The binder, a nanobody, covered a patch of β-strands and adjoining loops on Gp34.63 from Okubovirus, a surface of mixed charged, polar and hydrophobic side chains.

Target sequence: MTKHLSNPRLTTADNLRAGELIEFRNGYKEKRGFLWRKKKVVKRSLYRVENIKKEYRSPTVRIHLEDYQTGEQRVVTLACEREMYAFVMEEY

Starting binder sequence: QVQLVETGGGLVQPGGSLRLSCTASGYDFDNSLDNWVRQAPGKGLEWLSGIEINEGYTYYVDSVKGRFTISRDNAKNTLYLQMNSLQPDDTAVYFCARIVNGFFKRPSKDYWGQGTQVTVSS

Here is the predicted structure of the unmutated complex.
Amino acid sequence: MTKHLSNPRLTTADNLRAGELIEFRNGYKEKRGFLWRKKKVVKRSLYRVENIKKEYRSPTVRIHLEDYQTGEQRVVTLACEREMYAFVMEEY
Amino acid sequence: QVQLVETGGGLVQPGGSLRLSCTASGYDFDNSLDNWVRQAPGKGLEWLSGIEINEGYTYYVDSVKGRFTISRDNAKNTLYLQMNSLQPDDTAVYFCARIVNGFFKRPSKDYWGQGTQVTVSS
């Protein structure tokens, strides 16, 4: 049996559904003193949406995530209108 | 860590323009959101606009759409707010704020500047 991601559903952060999967790029840059020093760690990780919390009329939404491979928990705050692709894990 | 410093506030006549700047130091994390928030005398905080640091998408509250423009210079790690057609009710202390979503064993945190006064008066 083989698992794969569904075709993507284009949505916004505030319209994600529990159980959907999303990808994030994880990286950072650093400026030190007067010199710009670029140091970036890039990891694209797949996360399962566990819960979505939006306060009335808030411009942002808080999303509880679980790393699909590691189970590590994470909470992110995103603009409600941020576009993203959501997936469902399917068996083939 | 992240430190934020606002500049560019001042006194302006109604109908005038100002450009606020917010310079950040420290790390820039992916999926972070930079914001402008203001506080008028005797009132609570009002979110105005946001920009995603790496993706560049911008967001505005309806009351400032068309008058205010948020932008970033990523090379300078500087956030801008261009404010046009200012009115007396835009008088407030303006803050920049960065919502930093945690990354790989780093906790999420919100960072705030000290604020800059904008006064719109004849």

All structures and binding effects were computed; none was measured. Residues are numbered sequentially along each chain, without an antibody numbering scheme, and every substitution was made in the binder.

## Step 1: Position 59

Y to H at position 59 replaced a CDR2 ring that lay against target A79 and E81. The variant scored level with the starting design, which remained the running best. In a shifted pose, histidine kept both contacts and reached target R82, suggesting that another aromatic ring could serve here.

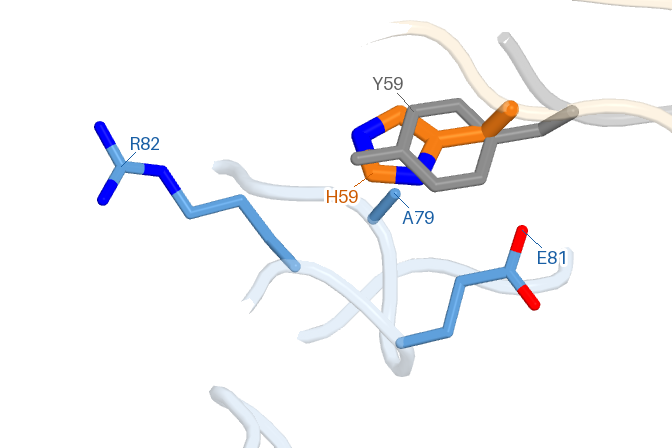
Y (gray) to H (orange) at position 59, with target A79, E81 and R82 in blue. Only one of the repeated predictions is pictured each time, with dashes for its possible hydrogen bonds; the description keeps to bonds found in a majority of the models.

## Step 2: Position 33

L to V at position 33 shortened a CDR1 side chain resting on target A79. Predicted affinity was lower. The variant could not be placed reliably; valine may have been too short to reach the target.

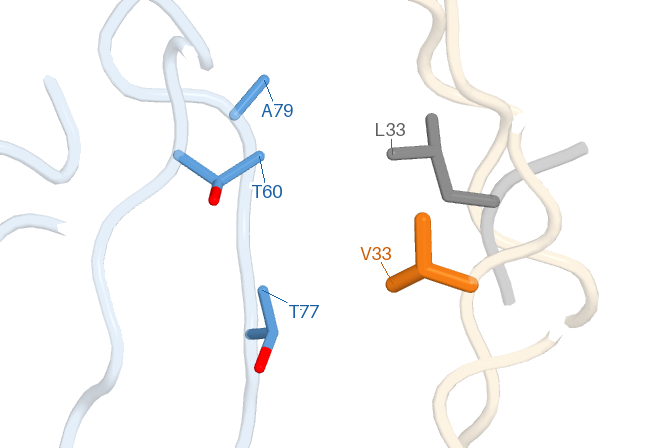
L to V at position 33, with target T60, T77 and A79.

## Step 3: Position 52

E to W at position 52 replaced a CDR2 glutamate that packed against target R82 and formed a salt bridge with it. The variant scored below the running best. Its binding mode was uncertain, and either lost charge or added bulk could have been responsible.

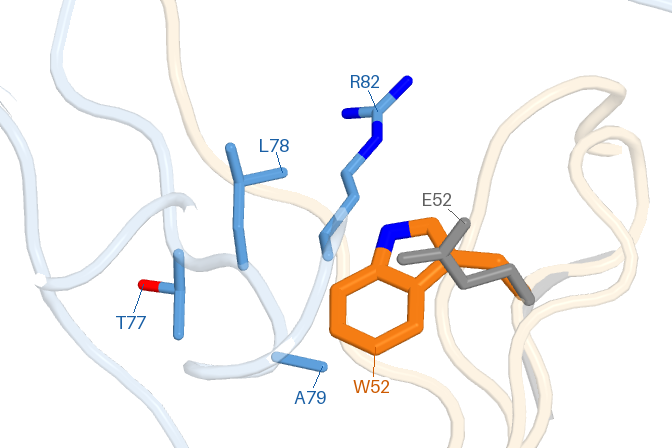
E to W at position 52, overlaid on the earlier pose, with target T77, L78, A79 and R82.

## Step 4: Position 102

G to A at position 102 added a methyl group in CDR3, where the backbone hydrogen-bonded to target R74. Predicted affinity was essentially unchanged, and glycine was retained. Alanine kept that bond and gained a backbone bond to target V75, but the pose shifted and binder S108 lost its bond to V75, perhaps offsetting the gain.

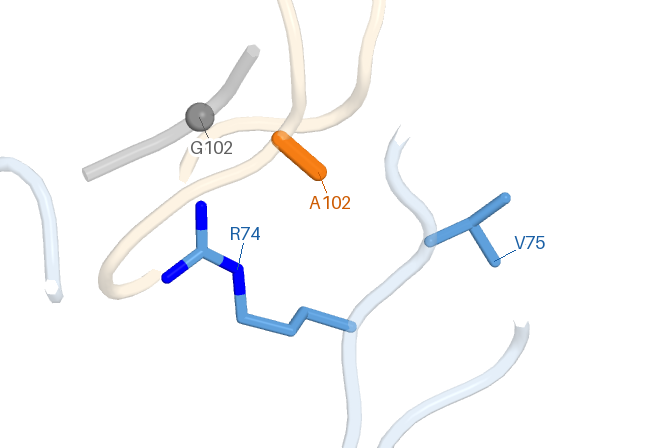
G to A at position 102, beside target R74 and V75.

## Step 5: Position 52

E to I at position 52 exchanged the charged partner of target R82 for a branched hydrocarbon. This was predicted to diminish binding. No dependable pose emerged, but since isoleucine is much smaller than tryptophan, lost charge seemed the likelier shared cause.

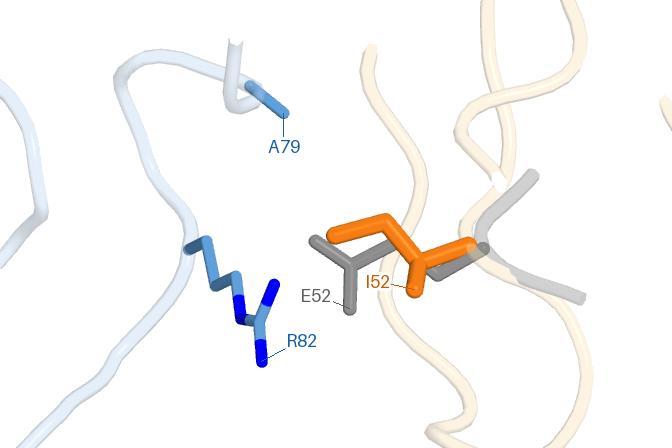
E to I at position 52, near target A79 and R82.

## Step 6: Position 33

L to F at position 33 put a ring where leucine had touched target A79. By the model, the variant was less likely to bind. Its contacts were unresolved. Together with the valine result, this suggested a site suited to leucine's size and shape.

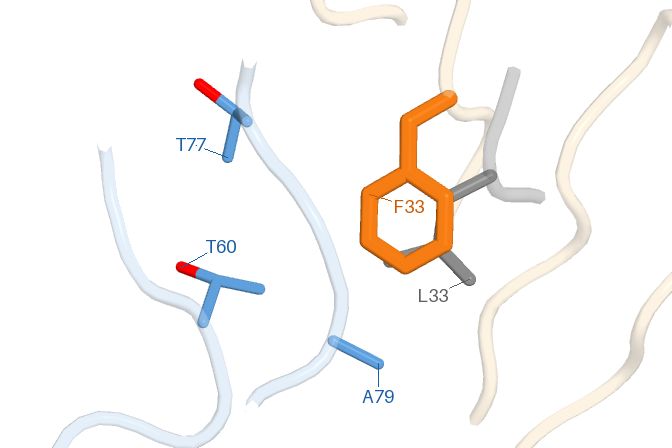
L to F at position 33, with target T60, T77 and A79.

## Step 7: Position 29

F to M at position 29 replaced a CDR1 ring that leaned on target Y28. The variant scored about the same as the running best and was not kept. Methionine made no stable contact with the target, so the ring's contact probably contributed little.

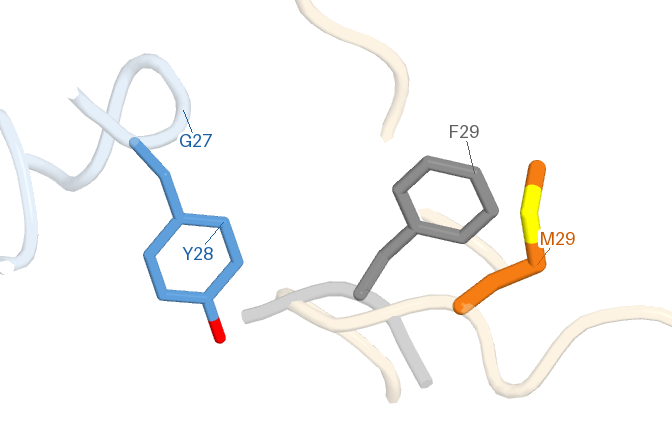
F to M at position 29, near target G27 and Y28.

## Step 8: Position 59

Y to P at position 59 replaced the tyrosine covering target A79 and E81. Predicted affinity was lower, and the complex could not be modelled with confidence. Proline lacks both an aromatic face and a backbone NH, so it may have cost packing and disturbed the local fold.

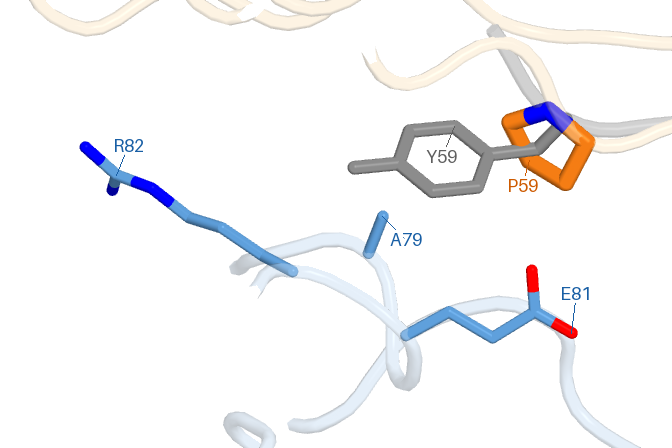
Y to P at position 59, overlaid on the earlier pose, with target A79, E81 and R82.

## Step 9: Position 102

G to Y at position 102 added a large ring where the backbone bonded to target R74. The variant scored below the running best and had no well-defined pose. Since alanine had been tolerated, there was probably room for only a small side chain.

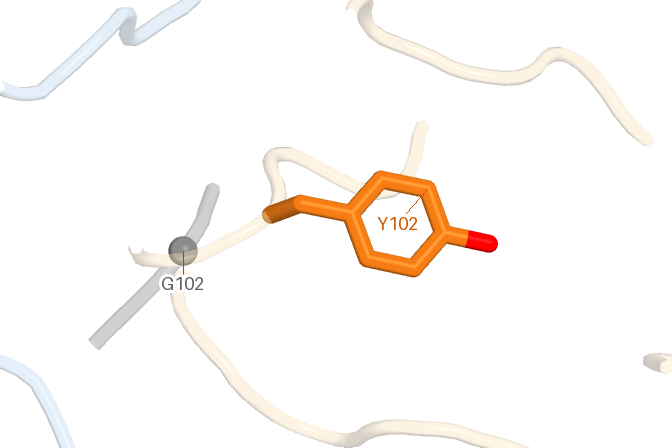
G to Y at position 102, with no target residue near enough to show.

## Step 10: Position 54

N to I at position 54 made a CDR2 residue lying against target R25 hydrophobic. The substitution was predicted to boost binding, and the variant became the running best. Isoleucine stayed against R25 while the pose shifted, bringing binder W47, Y57 and Y59 against target S58, R82 and P59, respectively. It may have suited the hydrocarbon stem of R25 better than the polar amide had.

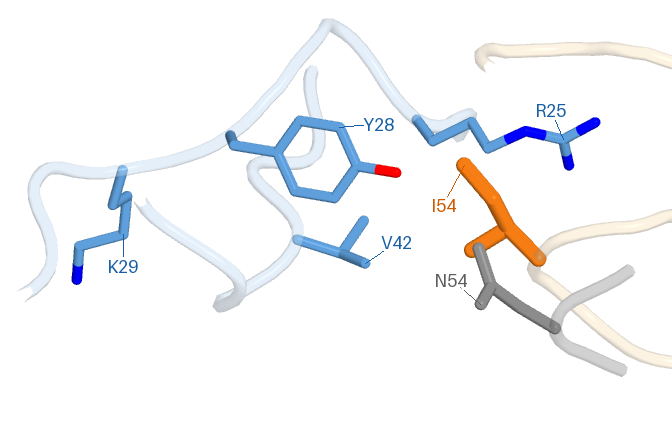
N to I at position 54, with target R25, Y28, K29 and V42.

## Step 11: Position 52

E to D at position 52 shortened a glutamate that now formed salt bridges with target R25 and R82. The model rated the variant less likely to bind and gave no reliable placement. Charge alone appeared insufficient, with glutamate's reach probably needed too.

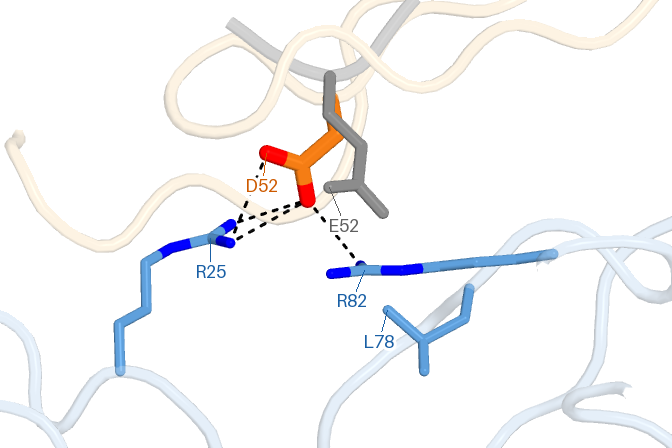
E to D at position 52, with target R25, L78 and R82.

## Step 12: Position 52

E to W at position 52, this time alongside binder I54, removed the carboxylate paired with target R25 and R82. Predicted affinity was far lower. The pose was uncertain, but the result fitted a need for glutamate beside these arginines.

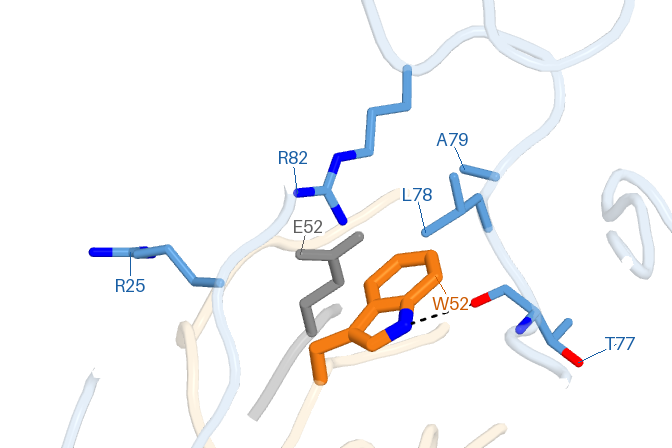
E to W at position 52, with target R25, T77, L78, A79 and R82.

## Step 13: Position 55

E to A at position 55 trimmed a CDR2 glutamate that formed a salt bridge with target R44. The variant scored far below the running best. No contacts could be assigned with confidence, though the loss of negative charge beside an arginine cluster was a plausible cause.

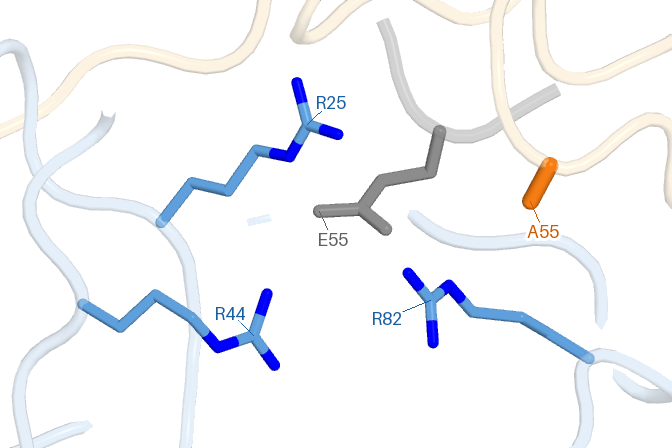
E to A at position 55, near target R25, R44 and R82.

## Step 14: Position 108

S to E at position 108 replaced a CDR3 serine that only grazed target V75 and T77. This was predicted to diminish binding. Glutamate formed a salt bridge with target R62, while binder Y59 traded target P59 for R82 and binder W47 lost contact with target S58. The new charge pair may not have repaid the altered packing.

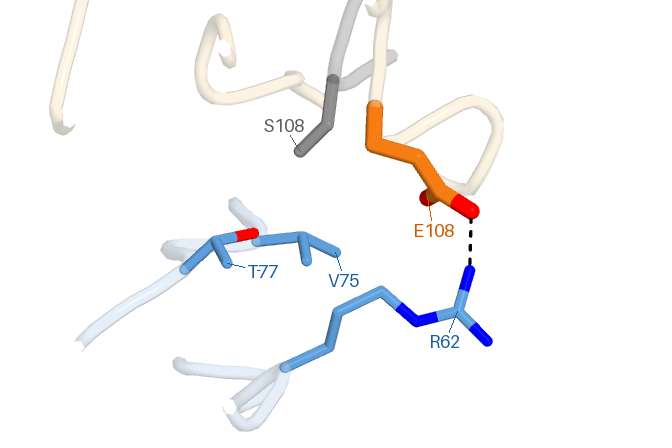
S to E at position 108, with target R62, V75 and T77.

## Step 15: Position 31

N to D at position 31 put a charge on a CDR1 residue that touched and hydrogen-bonded to target R25. Predicted affinity was far higher, making this the new running best. Aspartate stayed against R25 and formed salt bridges with it and target R74, while binder G102 gained a backbone bond to target V75. Because aspartate and asparagine are similar in shape, charge was the likely source of the gain.

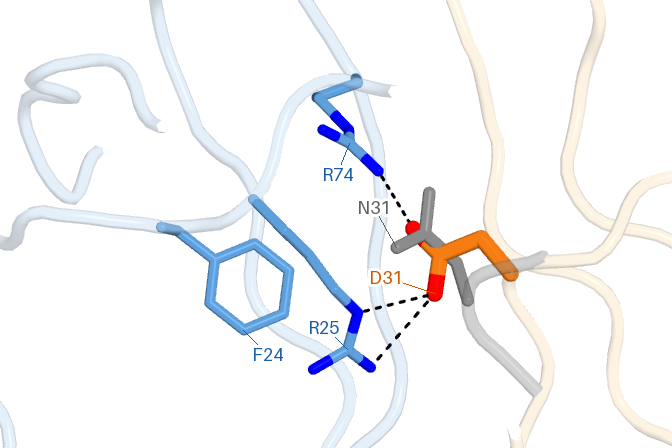
N to D at position 31, with target F24, R25 and R74.

## Step 16: Position 59

Y to V at position 59 replaced a ring that spanned target P59, A79 and E81. By the model, the variant was far less likely to bind. Valine reached only A79, and binder W47 lost target S58, although binder Y57 gained a hydrogen bond to the backbone of target E81. As with histidine and proline, the outcome suggested a preference for a flat aromatic side chain.

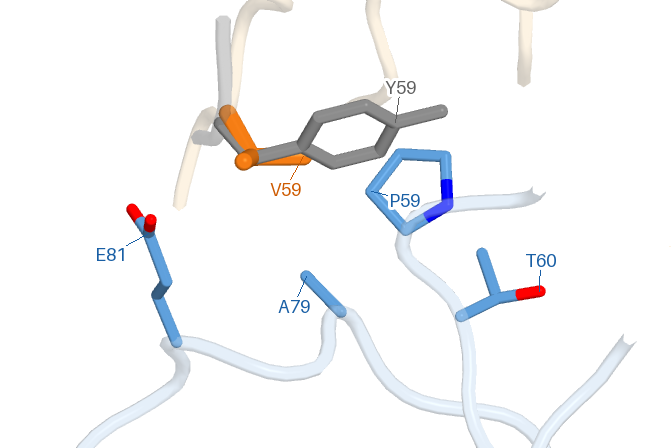
Y to V at position 59, with target P59, T60, A79 and E81.

## The final design and the target's preferences

The best design overall carried N to I at position 54 and N to D at position 31. It scored far above the starting design, with a confidently predicted interface.

Final binder sequence: QVQLVETGGGLVQPGGSLRLSCTASGYDFDDSLDNWVRQAPGKGLEWLSGIEIIEGYTYYVDSVKGRFTISRDNAKNTLYLQMNSLQPDDTAVYFCARIVNGFFKRPSKDYWGQGTQVTVSS

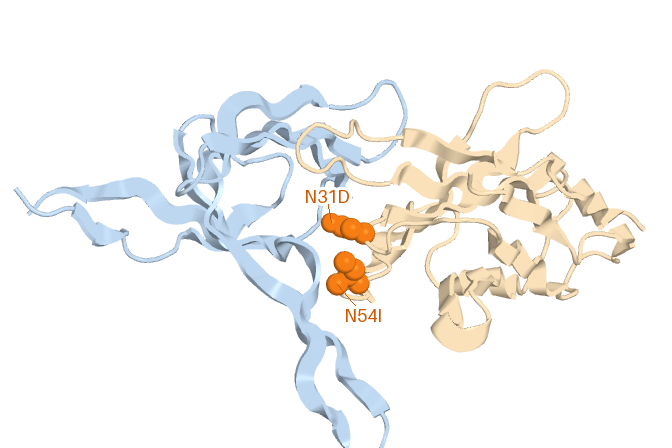
The final complex, with the target in pale blue, the binder in pale orange and the substituted binder side chains, D31 and I54, as orange spheres.

The predictions favored well-placed acidic side chains facing the target's arginines. In the final model, binder D31 paired with target R25 and R74, binder E52 with target R25 and R82, and binder E55 with target R25, R44 and R82.

Around these charges, they favored hydrophobic isoleucine at binder position 54, against target R25, Y28 and V42; leucine at 33, against target L78; and an aromatic ring at 59, over target P59, A79 and E81. A small residue suited position 102, where the CDR3 backbone bonded to the target strand at R74 and V75.

The predictions argued against neutralizing binder E52 or E55, shortening E52, resizing L33, removing the aromatic ring at 59 or placing a bulky residue at 102. Nor did they favor negative charge everywhere: glutamate at 108 formed a salt bridge, yet predicted affinity was lower.